# Side-chain swaps in a minibinder against an Eimeriorina ubiquitin-like domain

The target is a ubiquitin-like domain-containing protein from Eimeriorina, and the sequence here may be just one domain of it. The site is a partly hydrophobic loop with a strand alongside and charged residues around its rim.

Target sequence: MATDSSSGLSLPPKNGELREKEDAALQGDDLRLTVTLADREPVQIEVKSSTEVGYVKLLLAERLGVEAWRLRLFYHNDGKEVTLIDPMSLCDFKGIRPPTAELQAQVL

Starting minibinder, 69 residues: SRKVEKLKKFLEEVLEKYGPELALEDAEAMKEFVEVNDLPEEDTKELNKFLAEKWKEIEKELEEEEANN

The predicted pose of the binder on its target:
């Protein structure tokens, strides 16, 4: 008998319970961003991996007291600098994965 | 795809709202995204075609701004 799913679930998972697990996987996981800036202490931002880059820029702009369109967010992947694009989710970028990621920010 | 349409719409909005200089920067970032992130081949082809066409439009607007000064 396979042990991985235990047929002893006398009741199969409730449909709502299974759906909740699928929804959680699709909504992304907690992701702590450490954003390094040139002349300031790094900023910690807690979001979901599914959070859009544009929203991260809004959160950072609020902390810095600047307008969000002035912010360029980027990171390094395999020795290459990659600029984040507002409409994409954080998890759309290679190497940005829960539980933590390091980003850099430049004020234009 | 849905991501492709989001990227196209975003760049068009930047060009209209913020002008061709900022749009050029975002077009460069989008090209970099396509090269780094191993998108499906269909999406890569569509975005590269869109970017090539949009690049010409951005350059035309930069030339028009210079001519009108």
């Amino acid at each position: 008998m396979a042990t991985d799913s235990s047929s002893g679930l006398s009741l199969p998972p409730k449909n709502g319970e299974l759906r909740e697990k699928e929804d959680a996987a699709l909504q992304g996981d907690d992701l702590r961003l450490t954003v390094t800036l040139a002349d300031r202490e790094p900023v910690q931002i807690e979001v979901k991996s599914s959070t859009e880059v544009g929203y991260v820029k809004l959160l950072l702009a609020e902390r810095l007291g600047v307008e969000a369109w002035r912010l360029r967010l980027f990171y390094h992947n395999d020795g290459k600098e990659v600029t984040l694009i507002d409409p994409m989710s954080l998890c759309d970028f290679k190497g940005i994965r829960p539980p933590t990621a390091e980003l850099q920010a430049q004020v234009l | 795809s849905r991501k492709v349409e989001k990227l196209k719409k975003f760049l068009e909005e930047v060009l209209e709202k913020y002008g061709p200089e900022l749009a050029l920067e975002d077009a460069e970032a989008m090209k970099e995204f396509v090269e780094v992130n191993d998108l499906p081949e269909e999406d890569t082809k569509e975005l590269n075609k869109f970017l090539a066409e949009k690049w010409k439009e951005i350059e035309k607007e930069l030339e028009e701004e210079e001519a009108n000064n």

Nothing here is measured experimentally: both structures and binding effects are computational predictions.

At the start, binder L7 and F10 (helix 1) and A29 and F33 (helix 2) gather around target I85 and its neighbours. Binder K3, K6 and D38 form salt bridges with target D92, E52 and K94, respectively. Every swap is in the binder, and each round builds on the current lead, the best design so far.

## Round 1: K6→Y

Given K6→Y, the model expects weaker binding. The helix 1 lysine pairs with target E52, whereas tyrosine finds no lasting partner. Losing that charge attraction is a plausible cause, and the starting design stays the lead.

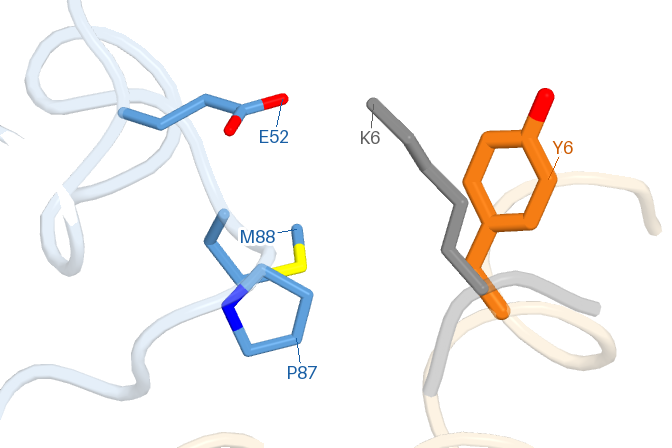
K6→Y near target E52, P87 and M88, with the old side chain gray, the new one orange and target residues blue. Throughout, dashed lines are the polar contacts of just the one model drawn; the text goes by what most predictions agree on, which may be fewer bonds.

## Round 2: E28→K/E63→K

The model says E28→K/E63→K strengthens the interface. Neither position, in helices 2 and 3, keeps contact with the target before or after, so the contacts don't explain the gain. Both swaps carry forward, with their individual effects unknown.

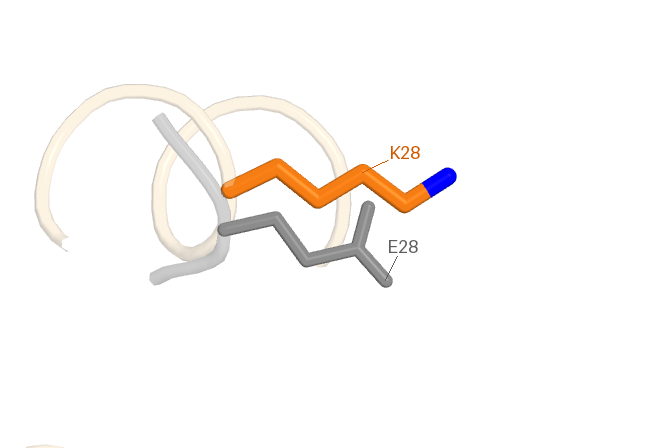
E28→K, with no target residue close enough to draw.

## Round 3: E25→I

With E25→I, the binder is predicted to hold the target more tightly. The helix 2 glutamate has no regular partner, while isoleucine rests against target L108. Bringing these nonpolar side chains together probably shields more greasy surface from water. The swap joins the lead.

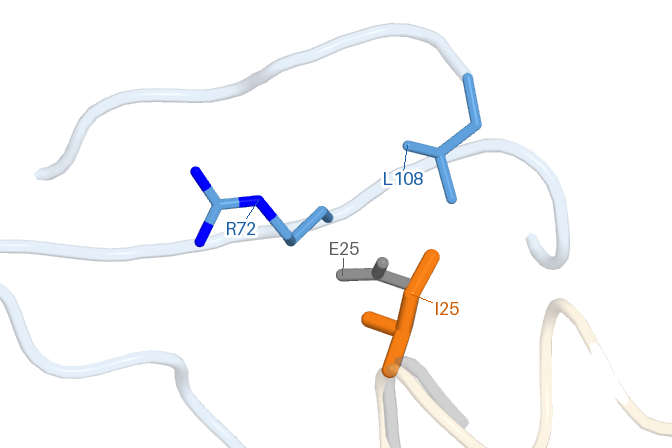
E25→I beside target R72 and L108.

## Round 4: L7→T/I25→R

Modelled in complex, L7→T/I25→R looks like a much weaker binder. Binder L7 lies against target I85 and M88, while threonine meets P87 and M88. Arginine at binder position 25 keeps target L108 and hydrogen bonds to the W69 backbone, but brings its positive charge near K57. Poorer packing and repulsion could both contribute, and the pair is dropped.

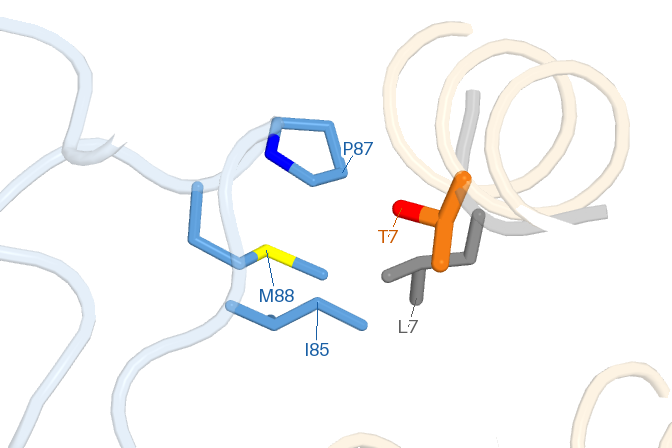
L7→T with target I85, P87 and M88.

## Round 5: E66→A

Against the current lead, E66→A ranks about equally for predicted binding. Neither side chain at this helix 3 position engages the target, which fits the lack of effect. The lead is unchanged.

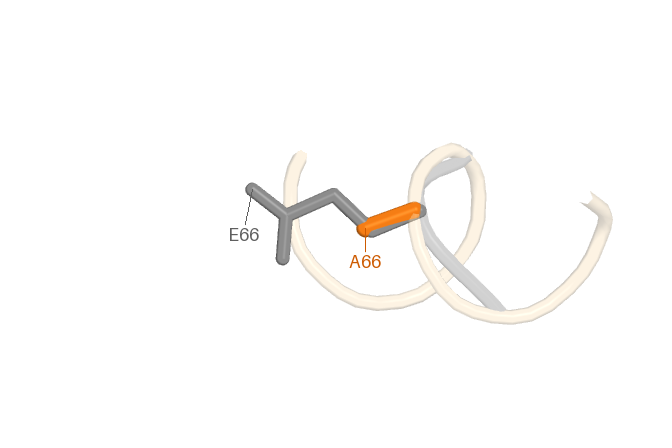
E66→A, with no target residue within drawing range.

## Round 6: E16→K

Given E16→K, expected binding is essentially unaltered. This helix 1 position stays out of contact with either charge. A salt bridge appears elsewhere, between binder E35 and target K80, without evident benefit. The swap is not kept.

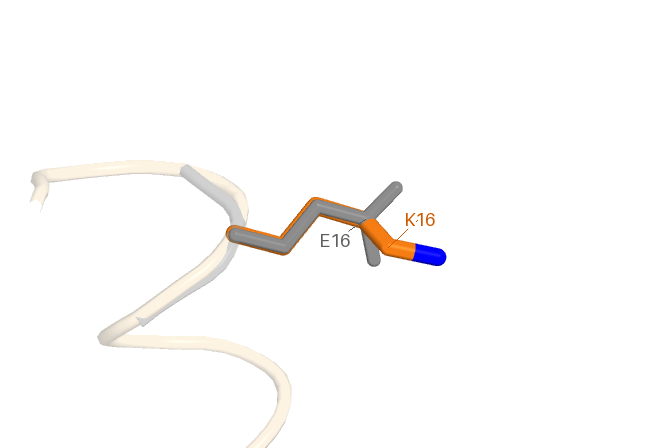
E16→K, with no target residue near enough to show.

## Round 7: A29→L/E32→R

The model says A29→L/E32→R greatly weakens the interface. In the lead, binder A29 tucks against target T83 and I85, and binder E32 accepts a hydrogen bond from the T83 backbone. The variant cannot be placed reliably, so its contacts are unknown. Leucine may be too bulky, and arginine's side chain is a donor rather than an acceptor, but neither effect is isolated. Both swaps are discarded.

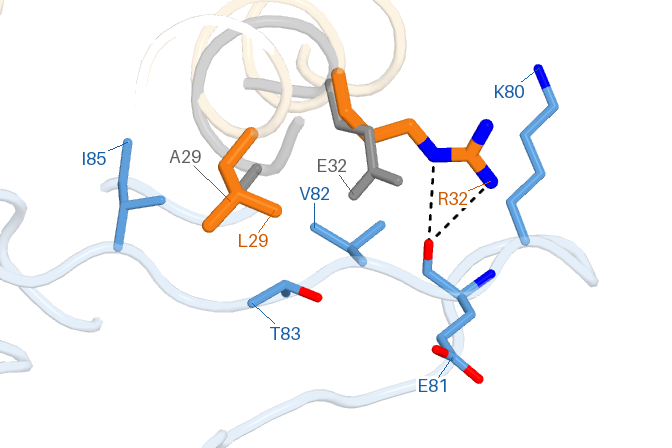
A29→L/E32→R by target K80, E81, V82, T83 and I85.

## Round 8: F33→I

As for F33→I, the prediction is looser binding. The binder's ring spans target I85, M88, D92 and F93. Isoleucine keeps the hydrophobic partners but loses D92, and a backbone hydrogen bond between binder V36 and target K94 also goes. The smaller, branched side chain probably fills this patch less well, so the lead keeps F33.

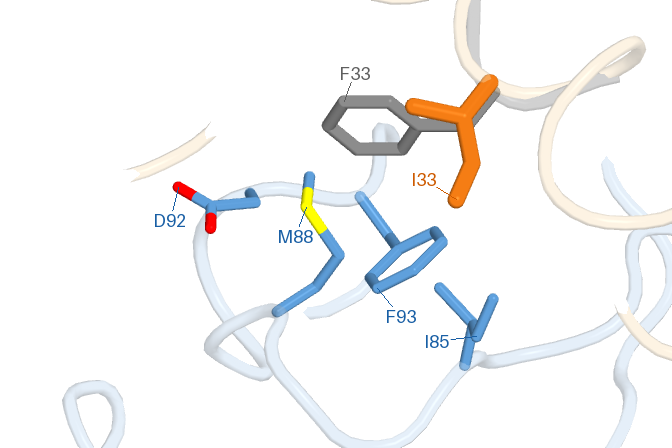
F33→I among target I85, M88, D92 and F93.

## Round 9: L7→T

The modelled L7→T variant appears to be a weaker binder. Threonine again trades target I85 for P87, and binder F10 also comes off I85. The penalty is smaller than in round 4, suggesting that I25→R adds harm of its own there. Leucine stays.

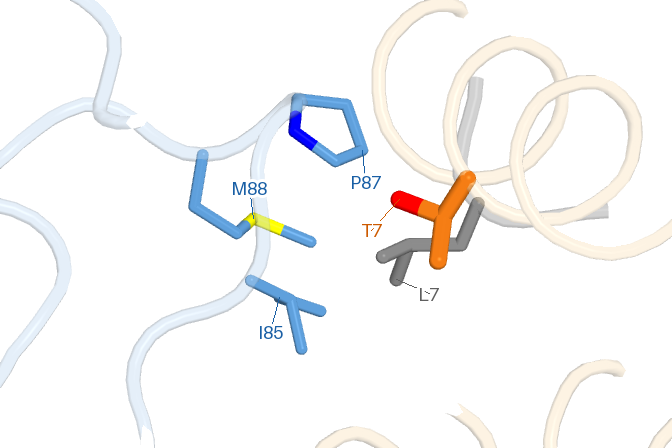
L7→T next to target I85, P87 and M88.

## Round 10: L7→K

Compared with the current lead, L7→K ranks far lower for predicted binding. Leucine's fit against target I85 and M88 gives way to a complex too uncertain to interpret. A long, positively charged side chain may be hard to accommodate here. The swap is dropped.

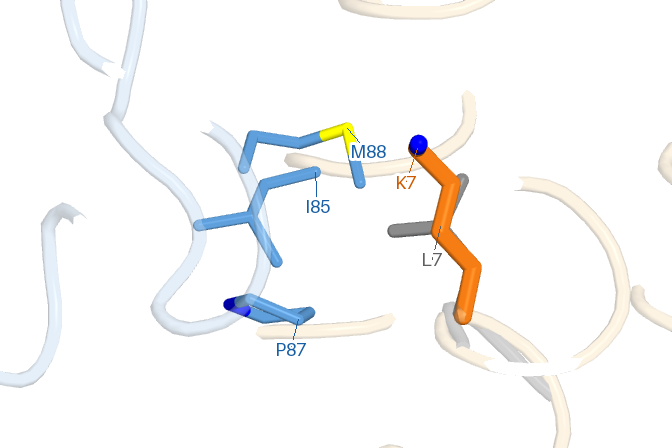
L7→K laid onto the earlier design's pose, with target I85, P87 and M88.

## Round 11: F10→R/E35→D

Given F10→R/E35→D, the model expects sharply diminished binding. Arginine retains the ring's contacts with target D86 and P87 and forms a salt bridge to D86, but loses I85. Shortening binder E35 removes a glancing contact with target K80.

The binder also shifts, and its V36 and D38 lose their polar links to target K94. A new salt bridge apparently cannot offset the wider disturbance. Neither swap is kept.

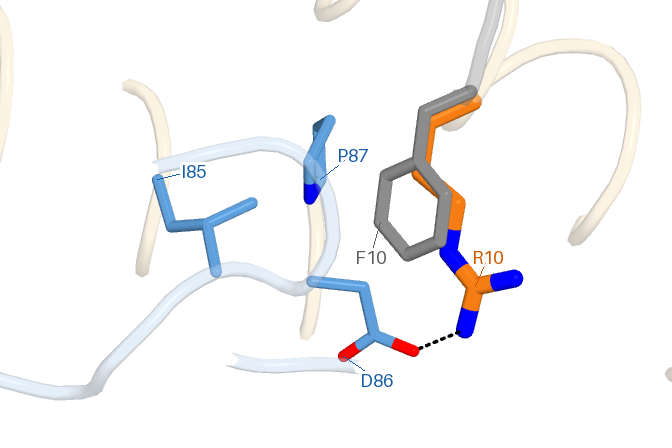
F10→R facing target I85, D86 and P87.

## Round 12: L7→D

The model says L7→D leaves binding strength about intact. Aspartate loses target I85 and only grazes P87 and M88, while binder K3 and F10 give up some packing. In return, binder K6 reaches target P87 and binder L22 reaches target L108.

Those gains may compensate, but the contacts don't really explain why aspartate is tolerated when threonine and lysine are not. A simple requirement for hydrophobicity doesn't fit. The lead retains L7.

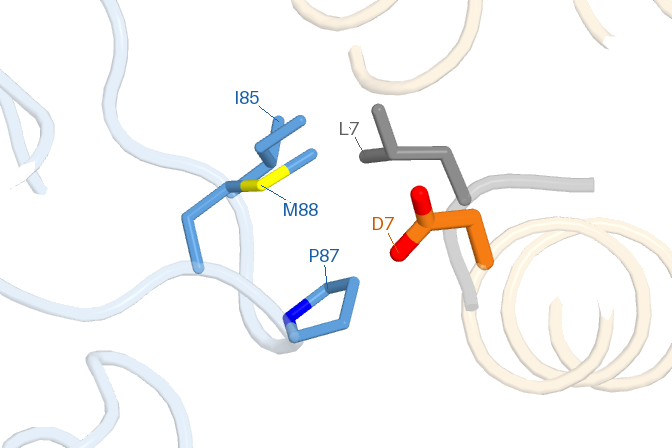
L7→D alongside target I85, P87 and M88.

## Round 13: F10→H

With F10→H, the binder is predicted to bind much like the current lead. Histidine stays against target D86 and P87 but leaves I85, and the bridge from binder K6 to target E52 disappears. A flat ring may be enough here. The result also cautions against blaming round 1 on that bridge alone. The lead is unchanged.

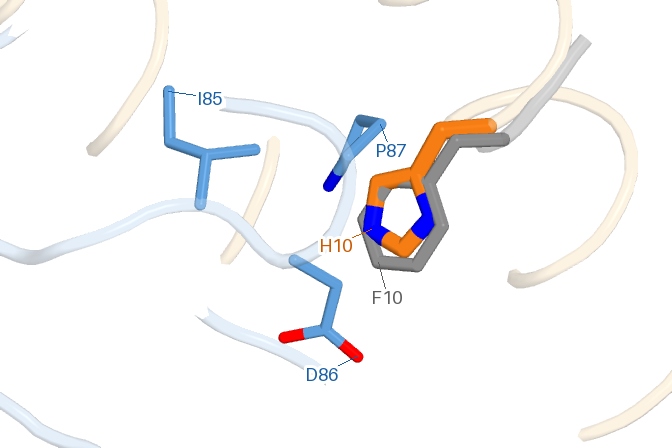
F10→H with target I85, D86 and P87.

## Round 14: L22→E/E32→K

Modelled with the target, L22→E/E32→K seems a weaker binder. Position 22 in binder helix 2 still meets target W69, now with a charged side chain. Binder K32 leans on target V82, replacing glutamate's hydrogen bond to the T83 backbone, and binder F33 loses target M88. Either swap could be responsible, and both are dropped.

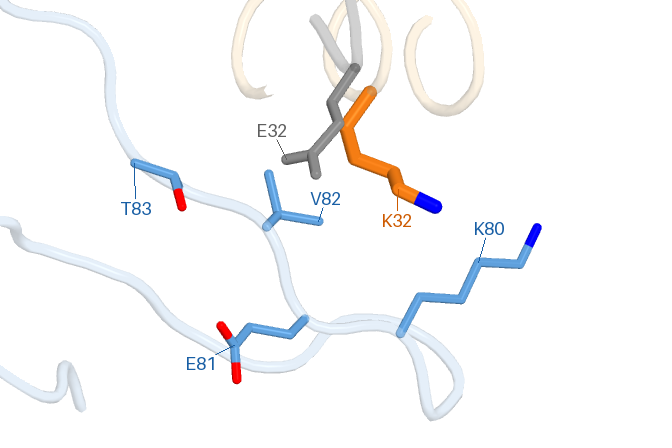
E32→K beside target K80, E81, V82 and T83.

## Round 15: E12→K/K17→E/D26→E/M30→I

Benchmarked against the current lead, E12→K/K17→E/D26→E/M30→I ranks higher for predicted binding. Binder positions 12 and 17 remain off the interface, and position 26 remains an acid near target D86. Binder I30 settles against target I85, which methionine only brushes.

That packing is a tempting explanation, though no variant isolates it. The gain comes despite lost polar links to target K94 and reduced contact between binder L22 and target W69. All four swaps carry forward.

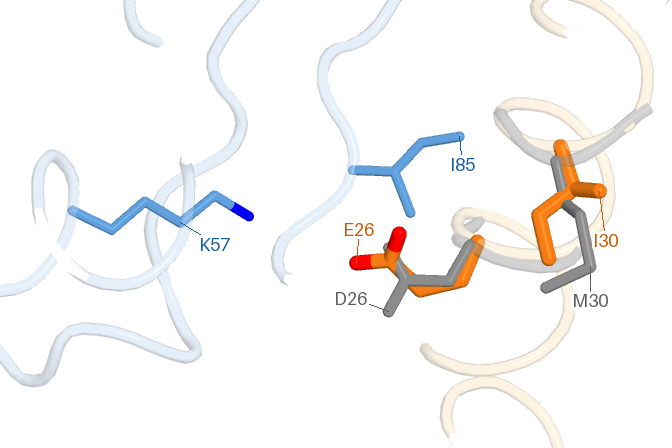
D26→E/M30→I near target K57 and I85.

## Round 16: K3→M/F10→V/L22→Y/N37→L

Given K3→M/F10→V/L22→Y/N37→L, expected binding falls steeply. Methionine keeps target M88 but cannot form lysine's salt bridge to D92. Valine reaches target P87 but loses I85 and D86. Tyrosine sits more fully against target W69 and L108, and binder loop position 37 stays marginal. The helix 1 losses plausibly outweigh the added packing, and the set is rejected.

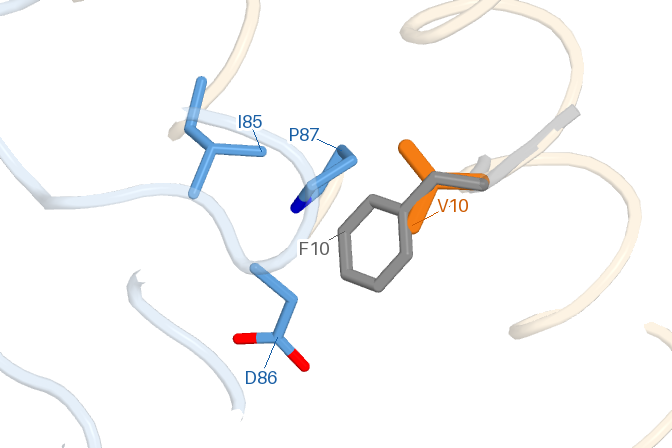
F10→V opposite target I85, D86 and P87.

## Round 17: K6→A/A29→L/I30→M/E32→D

The model says K6→A/A29→L/I30→M/E32→D weakens the interface severely. The lead's residues contact target M88, T83 and I85, while the variant has no dependable placement. Leucine may crowd the target strand, as suspected in round 7, and the shorter aspartate may not reach T83. Blame cannot be divided, and the lead stands.

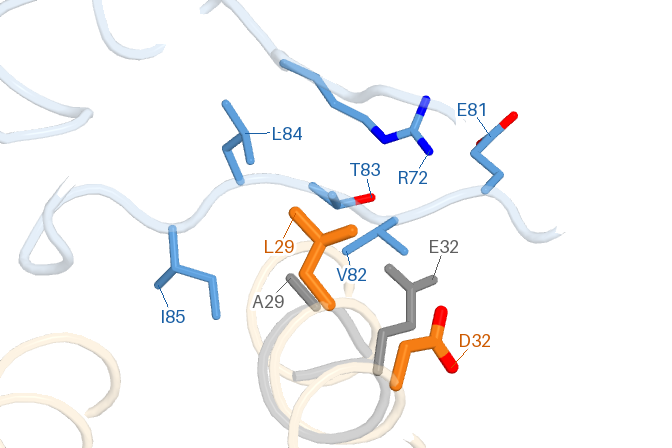
A29→L/E32→D laid onto the earlier design's pose, with target R72 and E81 through I85.

## Round 18: K6→N/L7→K/F10→N/F33→A

For K6→N/L7→K/F10→N/F33→A, the prediction is far looser binding. The original side chains cover much of the target loop from I85 to F93, and the variant yields no trustworthy arrangement. L7→K is already damaging alone in an earlier lead, and removing both aromatic rings probably compounds it. None is kept.

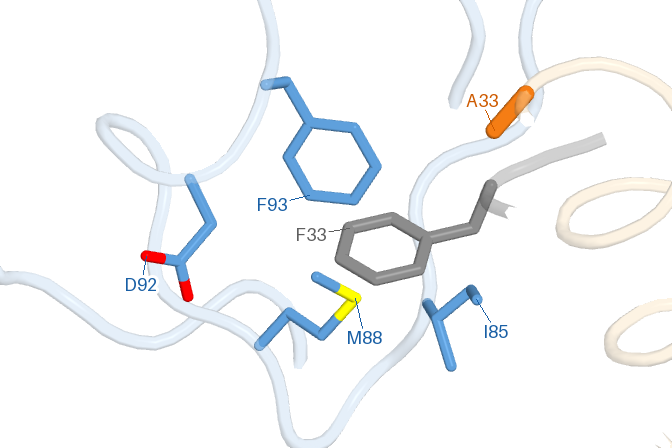
F33→A amid target I85, M88, D92 and F93.

## Round 19: L22→F/K56→P/L62→A/E66→A

Set against the current lead, L22→F/K56→P/L62→A/E66→A ranks about level for computed binding. Phenylalanine lies against target W69 and L108, which leucine merely skims, and the helix 3 positions stay uninvolved. Either the extra packing adds little or another change offsets it, perhaps proline disturbing the helix. The lead is unchanged.

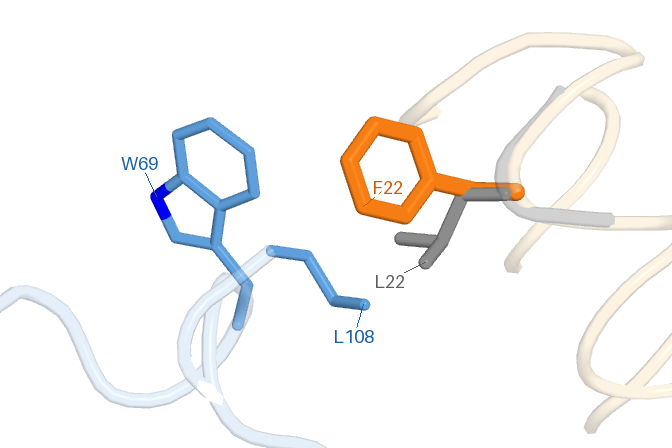
L22→F beside target W69 and L108.

## The resulting design

The best design overall comes from round 15 and is predicted to bind far better than the start. It carries E12→K/K17→E/E25→I/D26→E/E28→K/M30→I/E63→K, and its interface is modelled with confidence.

Final sequence: SRKVEKLKKFLKEVLEEYGPELALIEAKAIKEFVEVNDLPEEDTKELNKFLAEKWKEIEKELKEEEANN

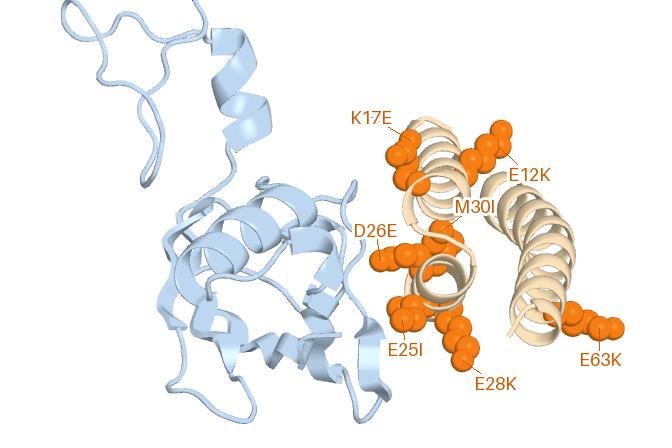
The whole final complex, with the target pale blue, the binder pale orange and side chains that differ from the start as orange spheres.

## What this target wants from a binder

The predictions favor a largely nonpolar face over target I85, P87, M88 and F93, supplied by binder positions 7, 10, 29, 30 and 33. Phenylalanine beats isoleucine at 33, and position 10 accepts either a phenylalanine or a histidine ring. Leucine suits position 7, although aspartate is unexpectedly tolerated. A small residue at 29 and isoleucine at 30 also look preferable, on evidence from combined swaps only.

At the rim, the predictions favor binder I25 against target L108. The best design also places binder Y18 against target W69, hydrogen bonds binder E32 to target T83, and pairs binder K3 with target D92, though none of these is tested alone.

The swaps to avoid, going by the predictions, are K6→Y, L7→T, F33→I and especially L7→K. Combined swaps also argue against arginine at binder position 25, bulk at 29, removing the ring at 10 and replacing glutamate at 32. Judge any new contact by what happens to the whole interface, since added salt bridges and aromatic packing here come without a predicted gain.